Antibody Design Against the Acyl Carrier Protein of Desulfoluna

Target, acyl carrier protein from Desulfoluna: MTMEPVNTGDQPGKGFDGDNTIAFRKKEIQEALLEFITRNFMVERSDIKLDLSMIDEGIIDSFGLVEIVTFMESAFDMEVADDDMNRDNFGSVLKIVDYIHRQTDTDIPIRAVT

Starting antibody Fv, numbered sequentially along each chain: VH: QVQLQESGPGLVKPSETLSLTCTVSGGSITSKKVHWGWIRQPPGKGLEWIGSILGEDFTNYNPSLKSRVTISVDTSKNQFSLKMNSMTAADTAVYYCARSSFELDPYSYRLIYGIFGYWGQGTLVTVSS VL: QSALTQPPSVSGAPGQRVAISCTGSSANIGAGNAVHWYQQLPRTAPKLLIYGNNKRPSGVPDRFSGSQSGTSASLVITGLQPEDEADYFCQSYDSSLLAQVFGTGTKVTVL

Computed backbone of the complex, before any changes:
Amino acid sequence: MTMEPVNTGDQPGKGFDGDNTIAFRKKEIQEALLEFITRNFMVERSDIKLDLSMIDEGIIDSFGLVEIVTFMESAFDMEVADDDMNRDNFGSVLKIVDYIHRQTDTDIPIRAVT
Amino acid sequence: QVQLQESGPGLVKPSETLSLTCTVSGGSITSKKVHWGWIRQPPGKGLEWIGSILGEDFTNYNPSLKSRVTISVDTSKNQFSLKMNSMTAADTAVYYCARSSFELDPYSYRLIYGIFGYWGQGTLVTVSS
Amino acid sequence: QSALTQPPSVSGAPGQRVAISCTGSSANIGAGNAVHWYQQLPRTAPKLLIYGNNKRPSGVPDRFSGSQSGTSASLVITGLQPEDEADYFCQSYDSSLLAQVFGTGTKVTVL
């Protein structure tokens, strides 16, 4: 039986207690993103083809993409640059996951028990 | 102060392609959190949203027009454009370019989007033989 | 075939109150999508009047107010003035069409 790590009481910039012991993995990023998309747009996981454009597939539109960007900036403590709003970065779930991973590859914590 | 100005032909022959350009001044077209849109109004009638673009690649079109419409951005000229194929007399209208923005509703946590705060003056396009 | 329906016209004397309804559906206003209102003076572009159901942009007089309930919205003009004679359009996002939709428009006449 494993005990779940507790949240730190601090807002540290770096260290083992929160900022360096948890890094977002592509799988964990993908799961958080898919949970948001399915809940926010009321679609099923099976409706989402990870390598295809959600806009081209009719799952979301460009306004839905703004909602995803807003979620990403909050959930992963990141800023999406104006020049990054293109299909190379946002053209599928997998591309968005890769983009988040590249932007957060250092000290952003993830939960160990997911 | 952001300003928008439509330019293009006032007369288009049936079956031909309309091409309009909107020049943006007093601000940059590269803002990531606004959409650039086209809206039309047939004489004496209401407003119809044609489509919008976010960034360079993310278009959203009125389903009734989607098969004949392309919206694109030219960042080097600070312009965005509308192409509409297969024009007919029913497409005669004043065409507006517009900028829409959004804000987060602090109570529902949903985005309030589609706020068309800036409009061009409009350009009349007549489709006639 | 607008998804948002407005009365074709309303009228009032100077100083009076007029209300303009915007009737939608569960796919737009009823989906929680905010309503925006535009004033269009003769031969001019539309001007944003109300956004987010009830918010006024800077420069819009407080005699203009908006509200939303259920699948409908309302624009109210109090203290009606001659310059308020214009066309008024509501707008919302339709989640079924994935499209911005405008209301059918209402002409306000000042008697």

All structures and changes in binding described here came from prediction, not measurement.

1. The first candidate was heavy-chain L54N, in CDR-H2, where the leucine lay against target S62, L65, V66 and M85. The predicted call was reduced binding relative to the starting design, which remained the template. No reliable pose emerged, but a polar amide probably suited this largely hydrophobic patch less well than leucine.

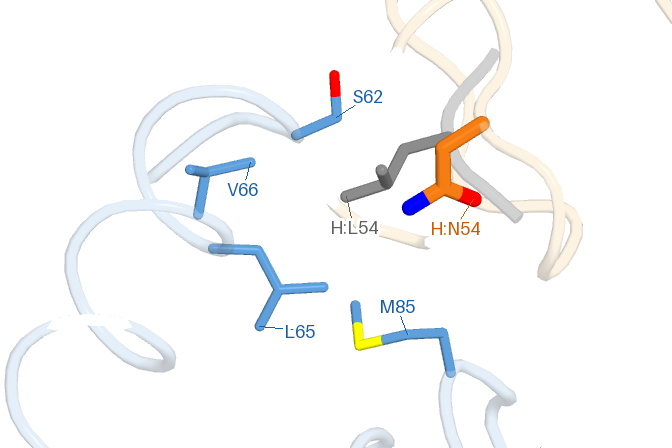
Heavy-chain L54N laid onto the earlier pose near target S62, L65, V66 and M85, with the old side chain gray, the new one orange and target residues blue. Throughout, dashed lines are the polar contacts of just the one model drawn; the discussion ignores those that don't recur across predictions.

2. Heavy-chain F58A replaced a CDR-H2 ring that contacted target I55, L65, M85, N86, R87 and F90. Against the template, this candidate lost heavily on predicted affinity. It could not be placed with confidence. A methyl group presumably left empty most of the space that the ring had filled.

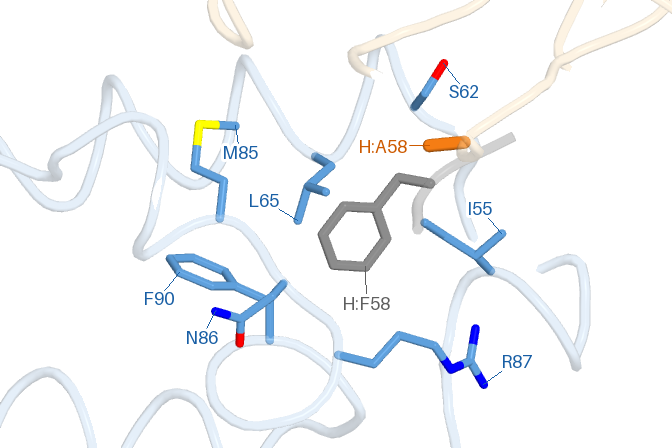
Heavy-chain F58A with target I55, L65, M85, N86, R87 and F90.

3. This candidate combined heavy-chain K32Q, F102I and Y113R. In CDR-H1, K32 formed a salt bridge with target E73, hydrogen-bonded to the V80 backbone and to D82, and rested against V80 and M85. In CDR-H3, F102 touched target V66 and Y113 touched F63. There was reason to expect much weaker binding. The pose was uncertain, and although losing a positive charge beside acidic residues may have hurt, no single substitution could be blamed.

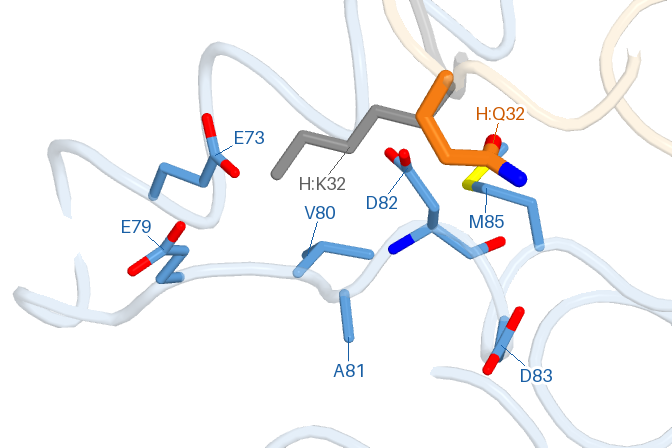
Heavy-chain K32Q laid onto the earlier pose near target E73, V80, D82 and M85.

4. Heavy-chain G55L added a side chain in CDR-H2, where glycine only grazed target M85. Introduced into the binder, it improved predicted affinity, and this candidate became the template. The leucine settled against M85, and light-chain L98 gained contact with target D61. Meanwhile, heavy-chain K32 lost its packing with target V80, and heavy-chain L54 drew away from V66 and M85. Covering the methionine with a nonpolar side chain probably outweighed those losses.

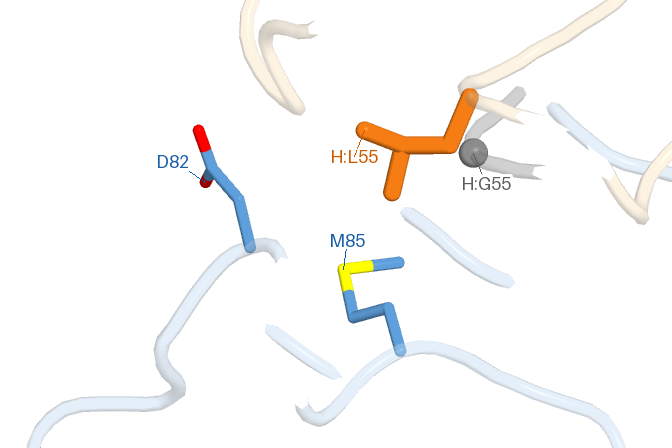
Heavy-chain G55L with target D82 and M85.

5. Heavy-chain S31A removed a hydroxyl from a CDR-H1 residue that only brushed target D82. Carrying it, the antibody was predicted to be a far weaker binder than the template. No dependable pose was found, and so slight a contact did not explain so large a loss.

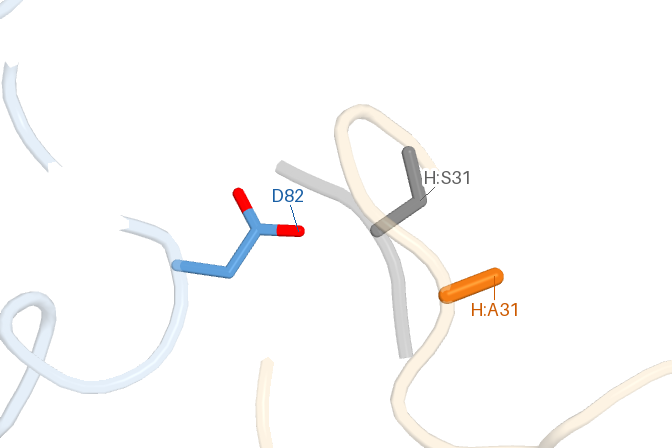
Heavy-chain S31A with target D82.

6. Next came heavy-chain F58S and F102Q with light-chain L98Y. F58 sat among target I55, L65, M85, N86 and F90, F102 met V66, and L98, in CDR-L3, met D61. The predicted call was sharply reduced binding, with no trustworthy pose. Exchanging two rings for polar groups probably stripped away hydrophobic contact, in keeping with F58A, though the substitutions were not separated.

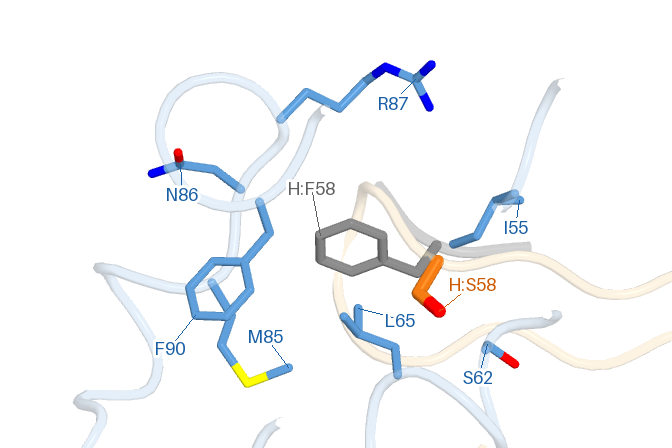
Heavy-chain F58S laid onto the earlier pose near target I55, L65, M85, N86 and F90.

7. Heavy-chain L55F and L111P changed the leucine against target M85 and a CDR-H3 leucine against target V66 and E67. This candidate fell far behind the template on predicted affinity, and its placement was unresolved. Proline may have distorted the loop, or phenylalanine may have crowded the methionine.

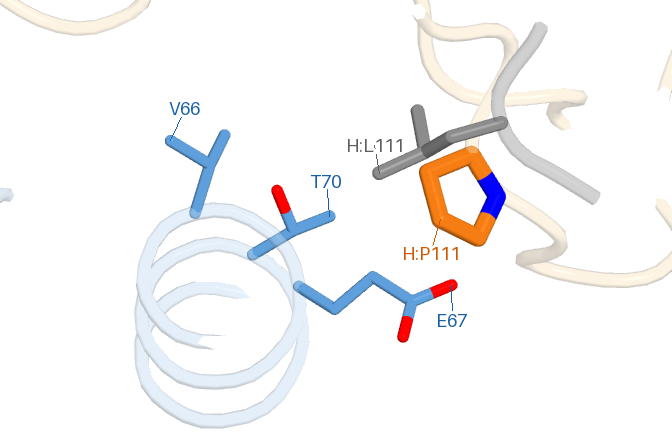
Heavy-chain L111P with target V66, E67 and T70.

8. This candidate carried heavy-chain L54H and F58Y with light-chain L98N. L54 touched target S62, F58 occupied its pocket around L65 and M85, and L98 touched D61. Binding was expected to be much weaker, and no convincing complex was modelled. Each substitution added polarity to a nonpolar side chain, a possible cause, but the tyrosine could not be judged apart from the others.

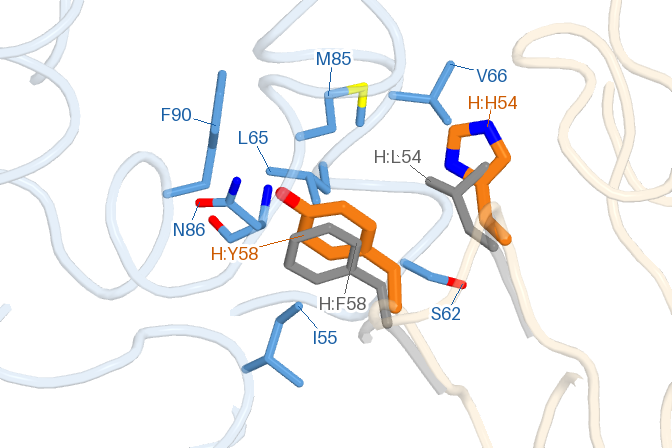
Heavy-chain F58Y and L54H laid onto the earlier pose near target I55, S62, L65, M85 and F90.

9. Heavy-chain F58V, L111Y and Y113K were made together. F58 filled the same pocket, L111 contacted target V66 and E67, and Y113 lay against F63 and E67, hydrogen-bonding to the latter. Predicted affinity was severely compromised, and the pose was unreliable. Valine was perhaps too short to stand in for the ring, although the other substitutions may have contributed.

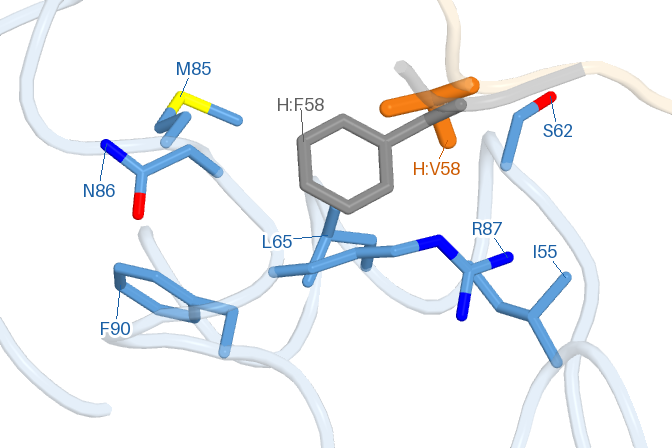
Heavy-chain F58V with target I55, L65, M85, N86 and F90.

10. Heavy-chain N60D and L111F were paired. N60, in CDR-H2, touched target D61 and hydrogen-bonded to S62, while L111 contacted V66 and E67. Carrying both, the antibody was predicted to be a far stronger binder, and it became the template. D60 hydrogen-bonded to both the side chain and the backbone of target S62, and F111 kept the leucine's contacts while reaching T70. Better anchoring of the serine and wider coverage of the helix may have outweighed repulsion between D60 and target D61. Neither substitution was tested alone.

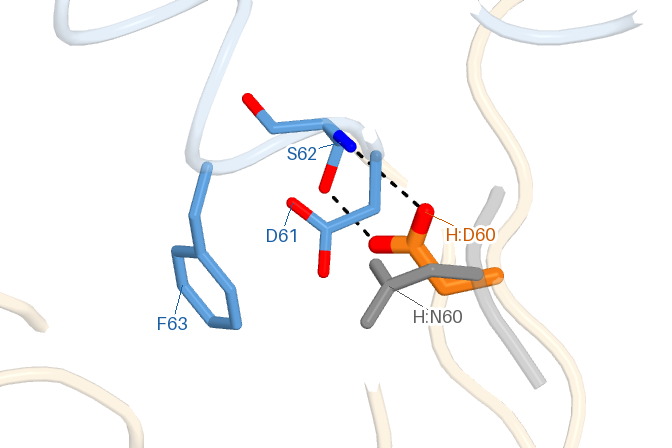
Heavy-chain N60D with target D61, S62 and F63.

11. Heavy-chain F102M and Y113R replaced the ring touching target V66 and the tyrosine that met F63 and hydrogen-bonded to E67. The predicted call was reduced binding, so the template stayed. M102 contacted target F63, V66 and E67, and R113 formed salt bridges with D61 and E67 while still touching F63. Heavy-chain H35 and L54 gained packing with target S62 and V66, respectively. However, heavy-chain F111 lost target V66, light-chain Y93 lost F63, and light-chain L98 lost D61. These losses, or the removal of aromatic surface, may have cost more than the salt bridges returned.

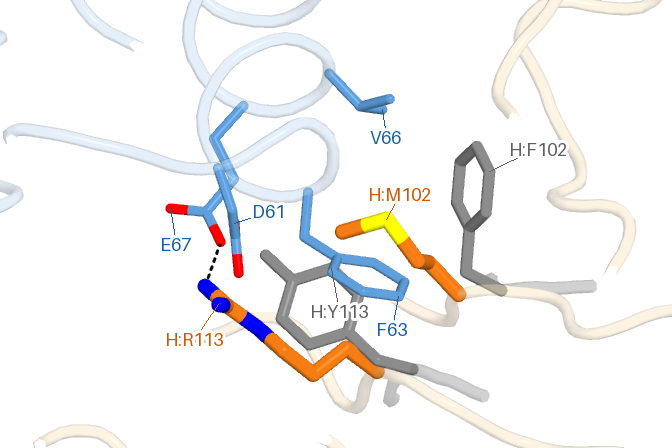
Heavy-chain Y113R and F102M with target D61, F63, V66 and E67.

12. Heavy-chain L104I altered a CDR-H3 residue with no steady target contact. Against the template, it roughly tied on predicted affinity and was not kept. The isoleucine just reached target T70, heavy-chain K32 gained a backbone hydrogen bond to D82, and heavy-chain F111 lost V66. Swapping similar side chains at the rim of the interface apparently mattered little.

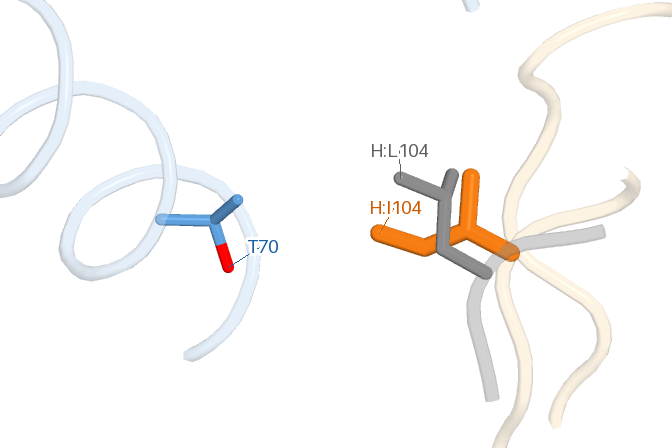
Heavy-chain L104I with target T70.

13. This candidate joined heavy-chain H35Q and D57P with light-chain L98G. H35, in CDR-H1, hydrogen-bonded to target S62 and touched F63. D57, in CDR-H2, lay against target N86 and R87 and bonded to the R87 backbone, while L98 touched D61. There was reason to expect far weaker binding, and no credible pose resulted. Lost hydrogen bonds or loops reshaped by proline and glycine were both possible causes.

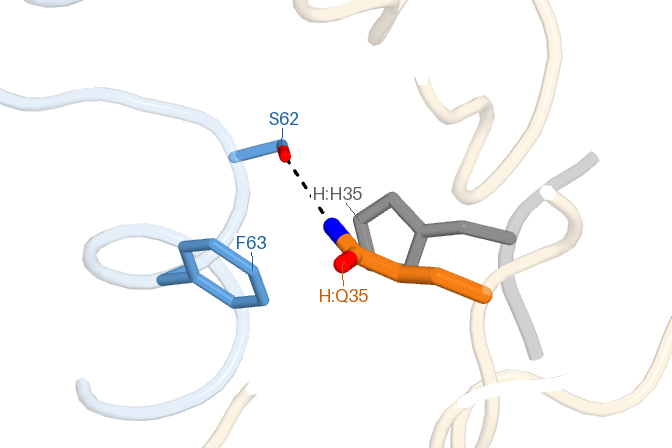
Heavy-chain H35Q with target S62 and F63.

14. Heavy-chain F58H changed the ring then contacting target I55, L65, M85 and N86. On its own, it greatly compromised predicted affinity. Histidine kept L65 and N86 and hydrogen-bonded to the M85 backbone, but gave up packing with I55 and M85. Heavy-chain D57 also lost packing with target R87, and heavy-chain F111 with V66. The pocket seemed to need a large nonpolar ring more than a hydrogen bond.

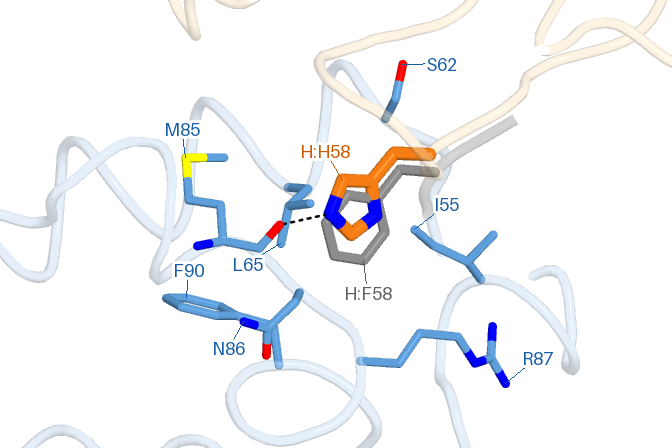
Heavy-chain F58H with target I55, L65, M85 and N86.

15. Heavy-chain F102Y and Y113R were combined with light-chain Y93F, in CDR-L3. F102 touched target V66, Y113 met F63 and hydrogen-bonded to E67, and Y93 met F63 and hydrogen-bonded to D61. Carrying these, the antibody was predicted to be a stronger binder, and it became the template. Y102 spanned target F63 and V66, R113 formed a salt bridge with D61 and touched F63, and F93 only skimmed D61. Heavy-chain K32 gained a salt bridge and a backbone hydrogen bond with target D82, and heavy-chain F58 regained R87. Heavy-chain F111 lost target V66, and light-chain L98 lost D61. Arginine may have replaced the light-chain tyrosine as the partner of D61. Since Y113R also appeared in candidates 3 and 11, any benefit seemed to depend on the accompanying residues.

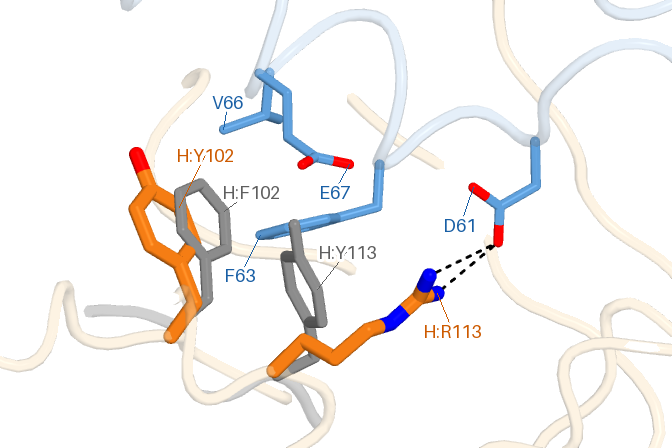
Heavy-chain Y113R and F102Y with target D61, F63, V66 and E67.

16. Heavy-chain H35L was tried with the heavy-chain reversions Y102F and R113Y. H35 hydrogen-bonded to target S62 and touched F63, Y102 covered F63 and V66, and R113 paired with D61 and touched F63. The predicted call was reduced binding, and the template stood. L35 scarcely reached S62, F102 kept F63 and V66, Y113 touched only F63, and light-chain L98 picked up target G58. With much of the packing preserved, losing the S62 hydrogen bond and the D61 salt bridge was a likely cause.

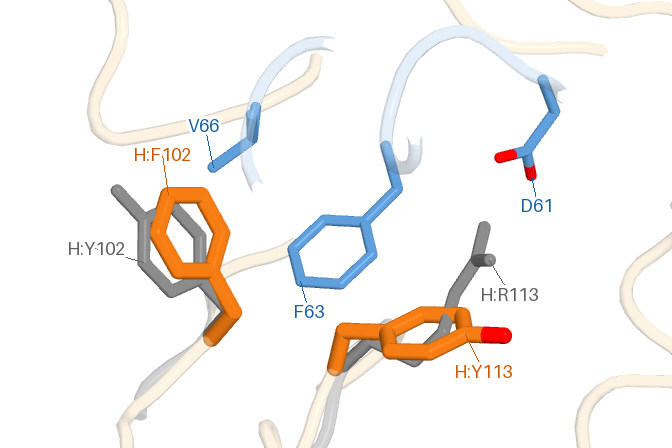
Heavy-chain R113Y and Y102F with target D61, F63 and V66.

The best design overall was candidate 15, carrying heavy-chain G55L, N60D, F102Y, L111F and Y113R and light-chain Y93F. It had a confidently modelled interface and was predicted to bind far better than the starting design.

Final sequence: VH: QVQLQESGPGLVKPSETLSLTCTVSGGSITSKKVHWGWIRQPPGKGLEWIGSILLEDFTDYNPSLKSRVTISVDTSKNQFSLKMNSMTAADTAVYYCARSSYELDPYSYRFIRGIFGYWGQGTLVTVSS VL: QSALTQPPSVSGAPGQRVAISCTGSSANIGAGNAVHWYQQLPRTAPKLLIYGNNKRPSGVPDRFSGSQSGTSASLVITGLQPEDEADYFCQSFDSSLLAQVFGTGTKVTVL

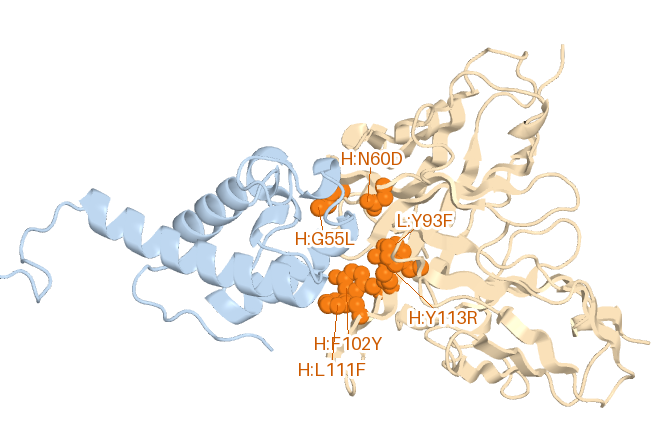
The whole final complex, with the target pale blue, the binder pale orange and side chains that differ from the start as orange spheres.

Overall, the predictions favored a hydrophobic core with well-placed polar partners around it. The target pocket formed by I55, L65, M85 and N86 was best served by phenylalanine at heavy-chain 58, supported by leucines at heavy-chain 54 and 55. The target surface at F63, V66, E67 and T70 suited aromatic side chains, with tyrosine at heavy-chain 102 and phenylalanine at 111, although both arrived alongside other substitutions.

Among the polar contacts, the favored design hydrogen-bonded to target S62 through heavy-chain H35 and D60, and to the target R87 backbone through heavy-chain D57. It met target D61 and D82 with the positive charges of heavy-chain R113 and K32, respectively, with the arginine accompanied by light-chain F93.

The predictions argued against smaller or more polar residues at heavy-chain 58, asparagine at 54 and, for reasons the contacts left unclear, alanine at 31. More tentatively, they disfavored proline in the contacting loops and replacement of heavy-chain H35 or K32. They also cautioned against trusting a new salt bridge or hydrogen bond when it came at the expense of nearby packing.